The site on this DUF1987 domain-containing protein from Bacteroidota posed a mixed chemical problem. Leucines on a strand and aromatic rings from a helix and a loop offered a greasy surface, but charged side chains lay close by, and a binder had to cover the first while accommodating the second. The binder was a nanobody, numbered here sequentially along its chain, as is the target. All structures and binding outcomes were computed, not measured.

Target sequence: MKDLVLLTSPETPYFPEIRCYYNSAECRIMGESYMEDARKFYNPITEWIQQMLESEGKIKLSVRLIYFNTSTSRTLLQMLKMLALYRQKGANIQIEWSYPAEDPDLKNDIEDLCQEAGIDAHLIPM

Starting nanobody: QVQLVESGGGLVQAGGSLRLSCAASGSTFNIQLMGWYRQAPGKQRELVAAIILQSYIQYADSVKGRFTLSRDNAKNTVYLQMNSLKPEDTAVYYCNVNVEESYWGQGTQVTVSS

In silico complex, binder last:
């Protein structure tokens, strides 16, 4: 199972930077997410996380999205629901979600997503 | 090291078509972005089209509906089919591959005459 790394460049806006590392069982999603079809973009990332859970029974997911559109919100909800099912089966799942300290509406939106998915995240003001 | 071989550029009349190809070789089995950028004289380099994470395709607005990007995973090759070409598409087109770092082709000239 190999690391999954997608770097951003100044010329490729609209998708976040992705860094998923097998040896540390860690996946990071950072930046902004504007894609119209977020499910298609995130499918390989969700599959990577699922493979990590199947093989090692653990994952640390770190999200630092300063903006994400409705398509991303729906996709993240499905990812969180998948994580909730694995935690119910005994997987060690840590979720850290960073948000701008001056944006309490975004914090509330993140909390609503986690509540709907049935899994808690550690919210970090930045 | 990743090595990129580009082909398919040239001179074509407005309304015509060209197909660019870029083959990546070397230790390239974790390629998460392959695509094309272009640079016209006096302008900044801009994205034309890229395949991201195997299947998500991003196009520049100026080429949507006219250009089609595809990838042959077995050959690590990306193709840009350029239809309905306009003089403003004239530029040097660069293949770009993103692995642990960014790799660029030498560029291929596309010239669209009116």

At the start, the nanobody's CDR2 residues Ile52, Leu53 and Tyr56 surrounded target Phe41, while Leu33 in CDR1 lay against target Leu6 and Phe15.

The first candidate was Leu53→Phe/Tyr56→Asp/Gln58→Leu, all in CDR2. Leu53 had covered target Leu4, Leu6, Phe41, Pro44 and Ile45; Tyr56 had met Met35, Asp37 and Phe41; Gln58 had grazed Tyr14. Owing to these swaps, the predicted complex weakened sharply. No reliable pose emerged. An acid near target Asp37 may have been repelled, though no swap was isolated.

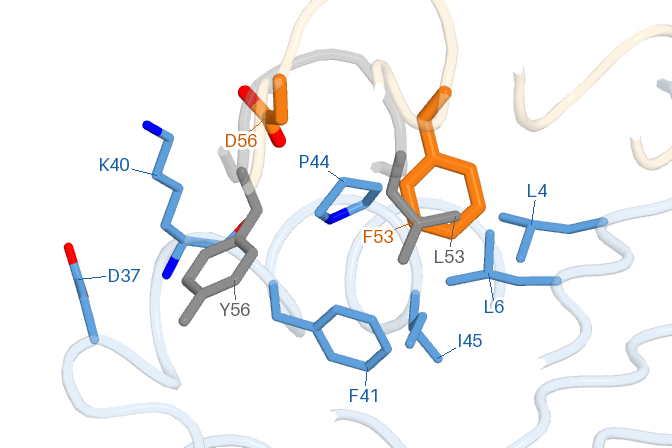
Leu53→Phe/Tyr56→Asp near target Leu6, Asp37 and Phe41, with old side chains gray, new ones orange and target residues blue. Each close-up shows one of several predicted models, with close polar atoms joined by dashes; the description keeps to bonds found in a majority of the models.

Ile52→Leu/Gln58→Leu/Asn98→Gln was also built on the starting design. Ile52 had contacted target Leu6, Phe15 and Phe41, while Gln58 and CDR3's Asn98 had only brushed Tyr14 and Leu7, respectively. According to the prediction, this variant bound better, and it became the current lead. Leu52 kept the same partners, Leu58 settled on target Phe15, and Gln98 lay against Leu7 and hydrogen-bonded to its backbone. Added nonpolar cover and a longer amide plausibly outweighed the lost contact between framework Tyr37 and target Glu11.

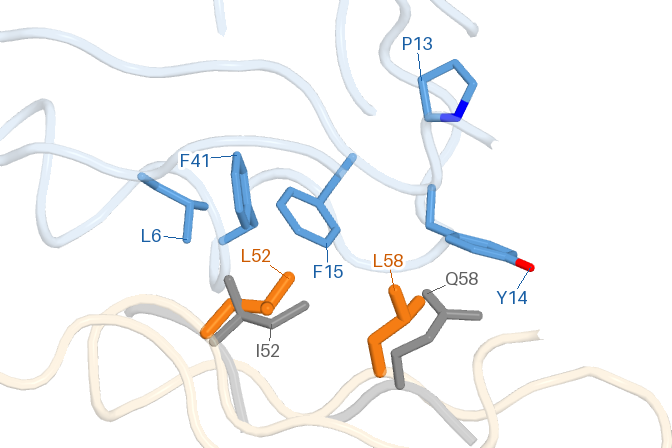
Ile52→Leu/Gln58→Leu beside target Leu6, Tyr14, Phe15 and Phe41.

Leu52→Trp/Tyr56→Phe altered the residue on target Leu6, Phe15 and Phe41 and the one now spanning Met35, Asp37, Lys40 and Phe41. The computed verdict was a large loss. Trp52 reached target Ile18, Ile45 and the Val5 backbone but left Phe15, and Phe56 lost Asp37. CDR1 gained contacts, yet the nanobody's Leu53 came off target Leu6 and Phe41, suggesting that the bulky indole displaced its neighbour.

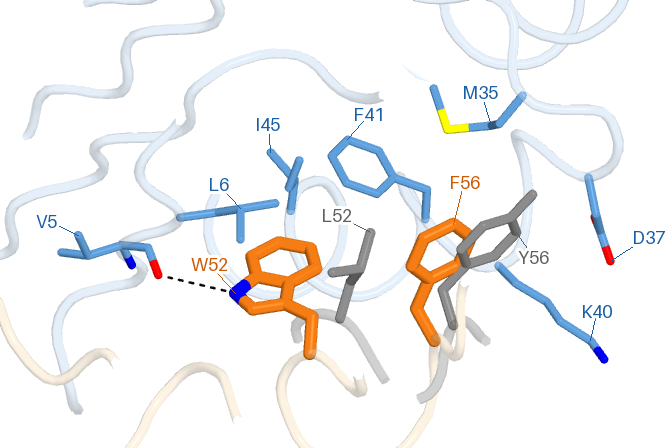
Leu52→Trp/Tyr56→Phe among target Val5, Leu6, Asp37, Phe41 and Ile45.

In Asn30→Tyr/Tyr56→Leu, CDR1 gave up a side chain that skimmed target Lys2 and Asp3, and CDR2 gave up the ring on Met35, Asp37, Lys40 and Phe41. The pair was flagged for a steep predicted drop in affinity. The model could not place it with confidence. Leucine may have been too short to replace the ring, although Tyr30 could also have interfered.

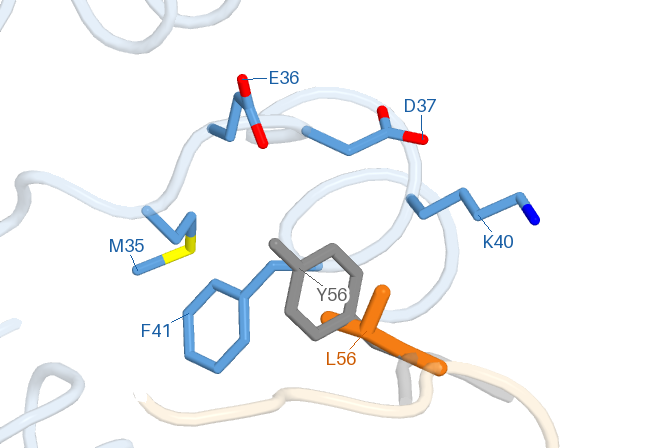
Tyr56→Leu near target Met35, Asp37, Lys40 and Phe41.

Tyr56→Ser/Leu58→Arg exchanged that same tyrosine and the leucine resting on target Phe15. With these swaps, the modelled complex became much weaker and had no dependable pose. Serine offered a hydroxyl without a ring, and arginine brought charge to an aromatic patch; either could have been costly.

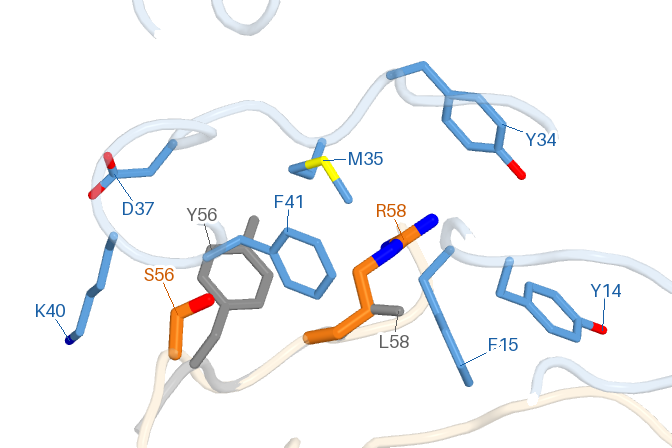
Tyr56→Ser/Leu58→Arg laid onto the earlier pose, with target Tyr14, Phe15, Asp37 and Phe41.

Phe29→Ser changed a CDR1 residue that leaned on target Lys2. The prediction had this variant binding better than the current lead, which it replaced. Ser29 made only glancing contact with the lysine, so contacts did not explain the gain. A small polar residue may simply have suited this charged edge better.

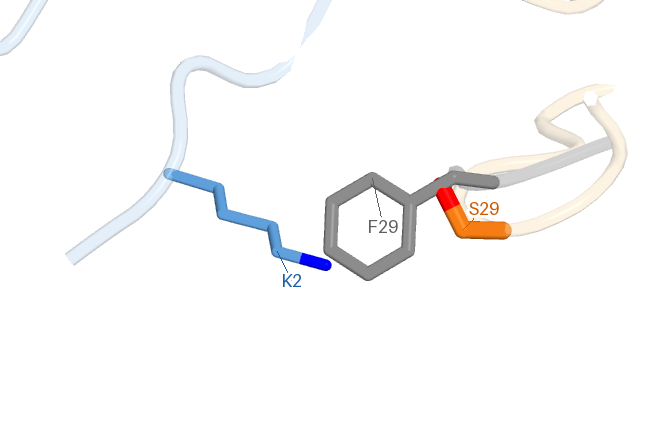
Phe29→Ser beside target Lys2.

Asn30→Gly/Leu33→Trp/Tyr56→Met involved three contact points: Asn30 now against target Lys2, Leu33 on Leu6 and Phe15, and Tyr56 on the stretch from Met35 to Phe41. The verdict from modelling was a heavy loss. No trustworthy pose remained to inspect. Tryptophan could have crowded the nonpolar patch, and flexible methionine may have been a poor substitute for a flat ring.

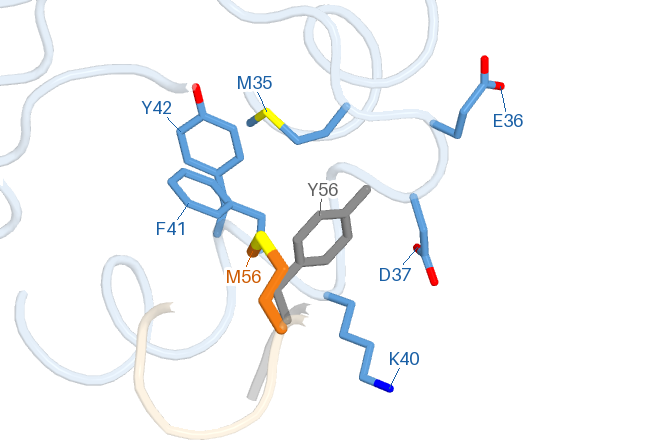
Tyr56→Met laid onto the earlier pose, near target Met35, Asp37 and Phe41.

Leu53→Tyr/Tyr56→Lys/Gln98→Lys replaced both of those CDR2 contacts with target Phe41 and the glutamine bonded to the Leu7 backbone. This candidate drew a flag for much lower predicted affinity. Its placement was uncertain, leaving no evidence that Lys56 could pair with target Asp37. Burying new polar groups against greasy surfaces was one possible cost.

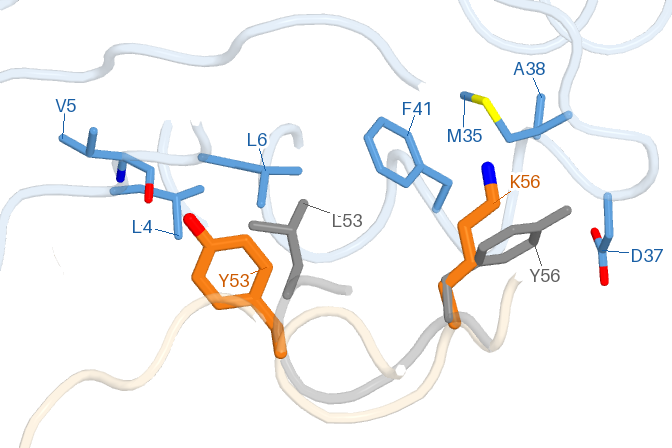
Leu53→Tyr/Tyr56→Lys laid onto the earlier pose, with target Leu4, Leu6, Asp37 and Phe41.

Leu53→Ile/Ser55→Ala modified the leucine between the target's strand and helix, along with a serine at the fringe of Lys40 and Pro44. Owing to the pair, the complex weakened greatly in the prediction. Both new residues nevertheless kept the old partners, and the nanobody's Ser29 added a backbone hydrogen bond to target Lys2. The contacts offered no explanation.

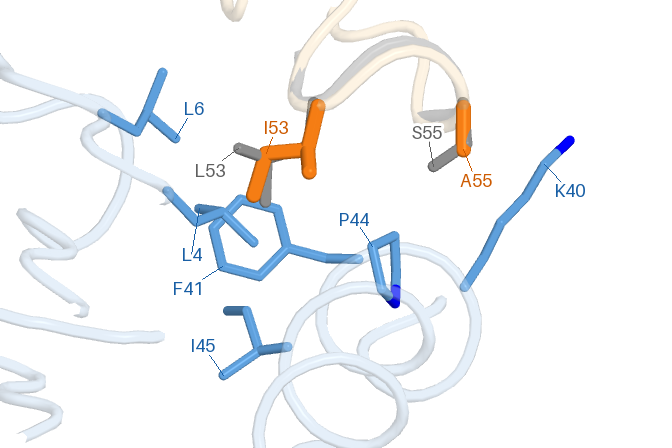
Leu53→Ile/Ser55→Ala near target Leu4, Leu6, Lys40, Phe41 and Pro44.

Tyr56→Glu was tested alone, removing the ring from target Met35, Asp37, Lys40 and Phe41. According to the prediction, it bound far worse than the current lead. No convincing pose was found, and here one swap was responsible. Glutamate presumably sacrificed aromatic packing while bringing negative charge close to target Glu36 and Asp37.

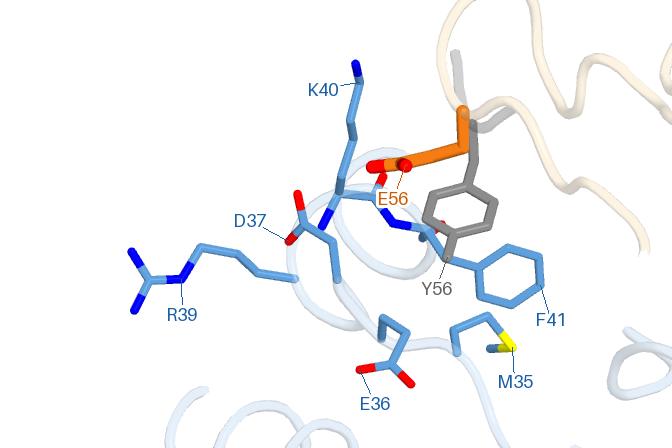
Tyr56→Glu laid onto the earlier pose, near target Glu36, Asp37, Lys40 and Phe41.

Ser55→Thr added a methyl group to a residue that hardly reached target Lys40 and Pro44. The computed verdict was roughly neutral, and serine stayed. Thr55 formed a hydrogen bond to the Lys40 backbone, but at the rim such a bond may have done little more than replace one with water.

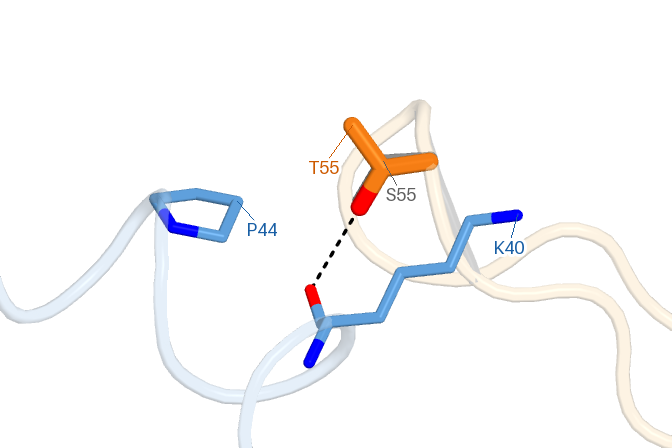
Ser55→Thr beside target Lys40 and Pro44.

Tyr56→Phe/Leu58→His removed the hydroxyl from the ring near target Asp37 and exchanged a leucine that now sat on Tyr14. Modelling flagged a major loss of affinity. His58 kept target Tyr14, but Phe56 again lost Asp37. The nanobody's framework gained contacts, including a salt bridge from Arg45 to target Glu11, while its Leu33 left target Phe15 and its Leu47 left Tyr14. The binder seemed to have shifted, at the expense of aromatic contacts.

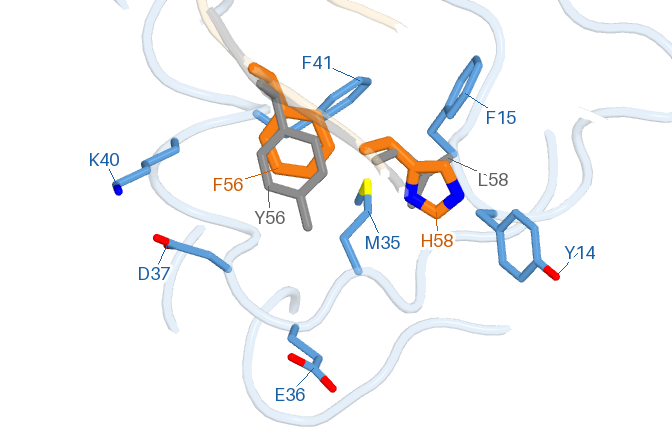
Tyr56→Phe/Leu58→His with target Tyr14, Phe15, Asp37 and Phe41.

Ser55→Asn/Tyr56→Leu/Gln98→Leu changed the serine near target Lys40, the tyrosine on Phe41 and the glutamine on Leu7. Together they left the predicted complex far weaker, without a credible pose. Leucine could supply neither the ring at 56 nor a side-chain hydrogen bond at 98, and either absence might have mattered.

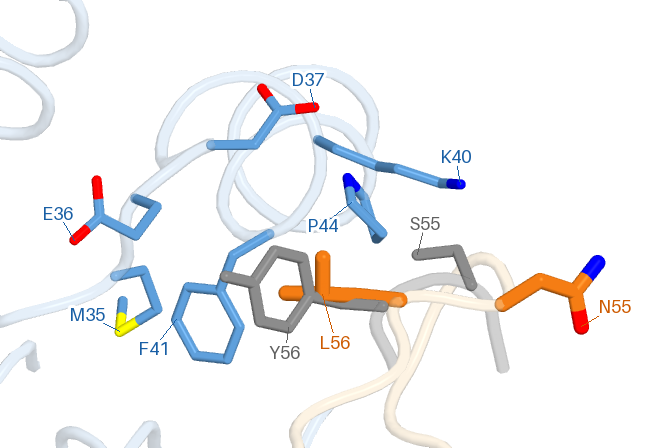
Ser55→Asn/Tyr56→Leu laid onto the earlier pose, near target Asp37, Lys40, Phe41 and Pro44.

Gln32→Asn/Glu100→Gly shortened a CDR1 residue lying on target Val5 and removed a CDR3 acid that brushed Leu7. This variant was predicted to bind better, and it took over as the current lead. Asn32 hydrogen-bonded to the Val5 backbone, while Gly100 only skirted Val5 and Leu7. The shorter amide may have fitted the strand's edge, and losing a charge beside nonpolar residues may also have helped.

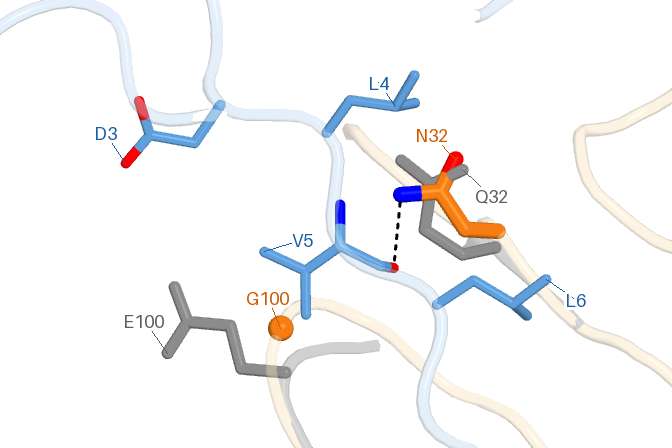
Gln32→Asn/Glu100→Gly along target Leu4, Val5 and Leu6.

Leu53→Ile was tried by itself, at the position covering target Leu4, Leu6, Phe41, Pro44 and Ile45. The modelled verdict was about neutral, so leucine remained. Isoleucine kept all those partners, with small gains and losses nearby. This tolerance cast suspicion on Ser55→Ala, or the combination, in the earlier pair, though the lead had since changed.

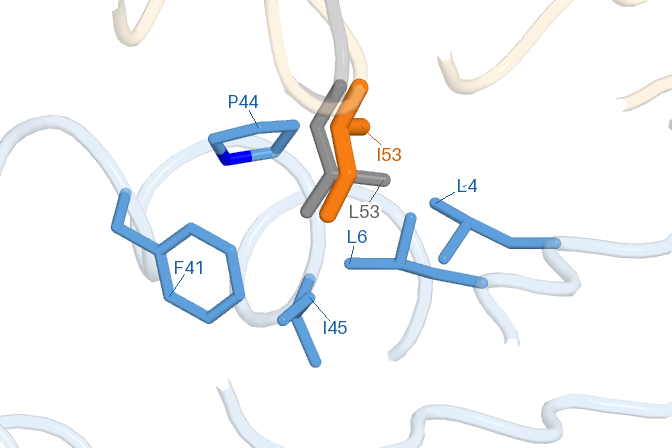
Leu53→Ile among target Leu4, Leu6, Phe41, Pro44 and Ile45.

Asn32→Leu/Leu33→Ala/Gly100→Asp replaced the amide bonded to target Val5, the leucine on Leu6 and Phe15, and the glycine near Leu7. The flag was for a severe fall in predicted affinity. The pose could not be established. A lost hydrogen bond, reduced packing and a restored acid were all plausible causes.

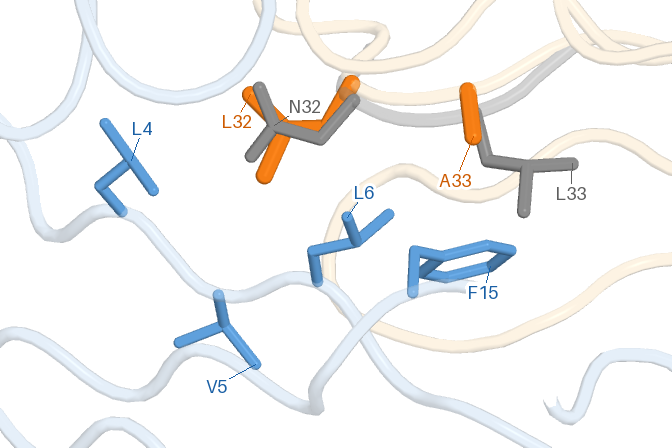
Asn32→Leu/Leu33→Ala near target Val5, Leu6 and Phe15.

The best design overall carried Phe29→Ser/Gln32→Asn/Ile52→Leu/Gln58→Leu/Asn98→Gln/Glu100→Gly. It was predicted to bind far better than the start, with a confidently modelled interface.

Final nanobody: QVQLVESGGGLVQAGGSLRLSCAASGSTSNINLMGWYRQAPGKQRELVAAILLQSYILYADSVKGRFTLSRDNAKNTVYLQMNSLKPEDTAVYYCNVQVGESYWGQGTQVTVSS

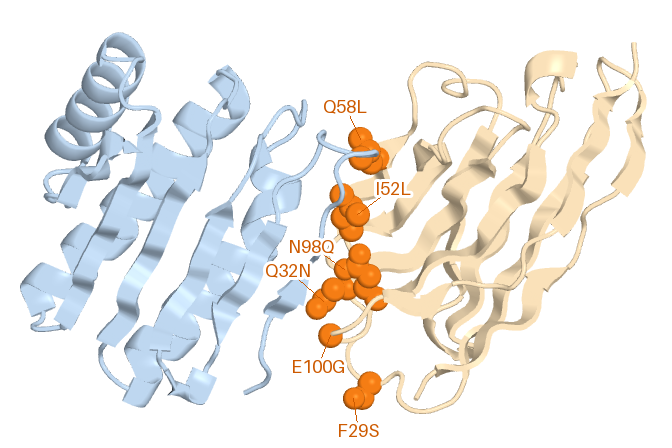
The whole final complex, with the target pale blue, the binder pale orange and side chains differing from the start as orange spheres.

The predictions favored medium-sized aliphatic side chains at the centre: nanobody Leu33, Leu52 and Leu53 (or Ile53) over the patch around target Leu6, Phe15 and Phe41, with Leu58 on Tyr14 and Phe15. They favored tyrosine at 56, which in the final model packed against target Met35, Asp37, Lys40 and Phe41 and hydrogen-bonded to the Glu36 backbone. Every candidate lacking it fared far worse, even with phenylalanine, although only glutamate was tested alone.

Around that centre, the preferred design used the amides Asn32 and Gln98 to bond to the backbone of target Val5 and Leu7. It kept small residues at the margins: Ser29, hydrogen-bonded to target Lys2 in the final model, serine or threonine at 55, and Gly100. The predictions argued against an acid at 56 and, less firmly because those swaps came in groups, against large aromatics at 33, 52 or 53 and charges at 58 or 98.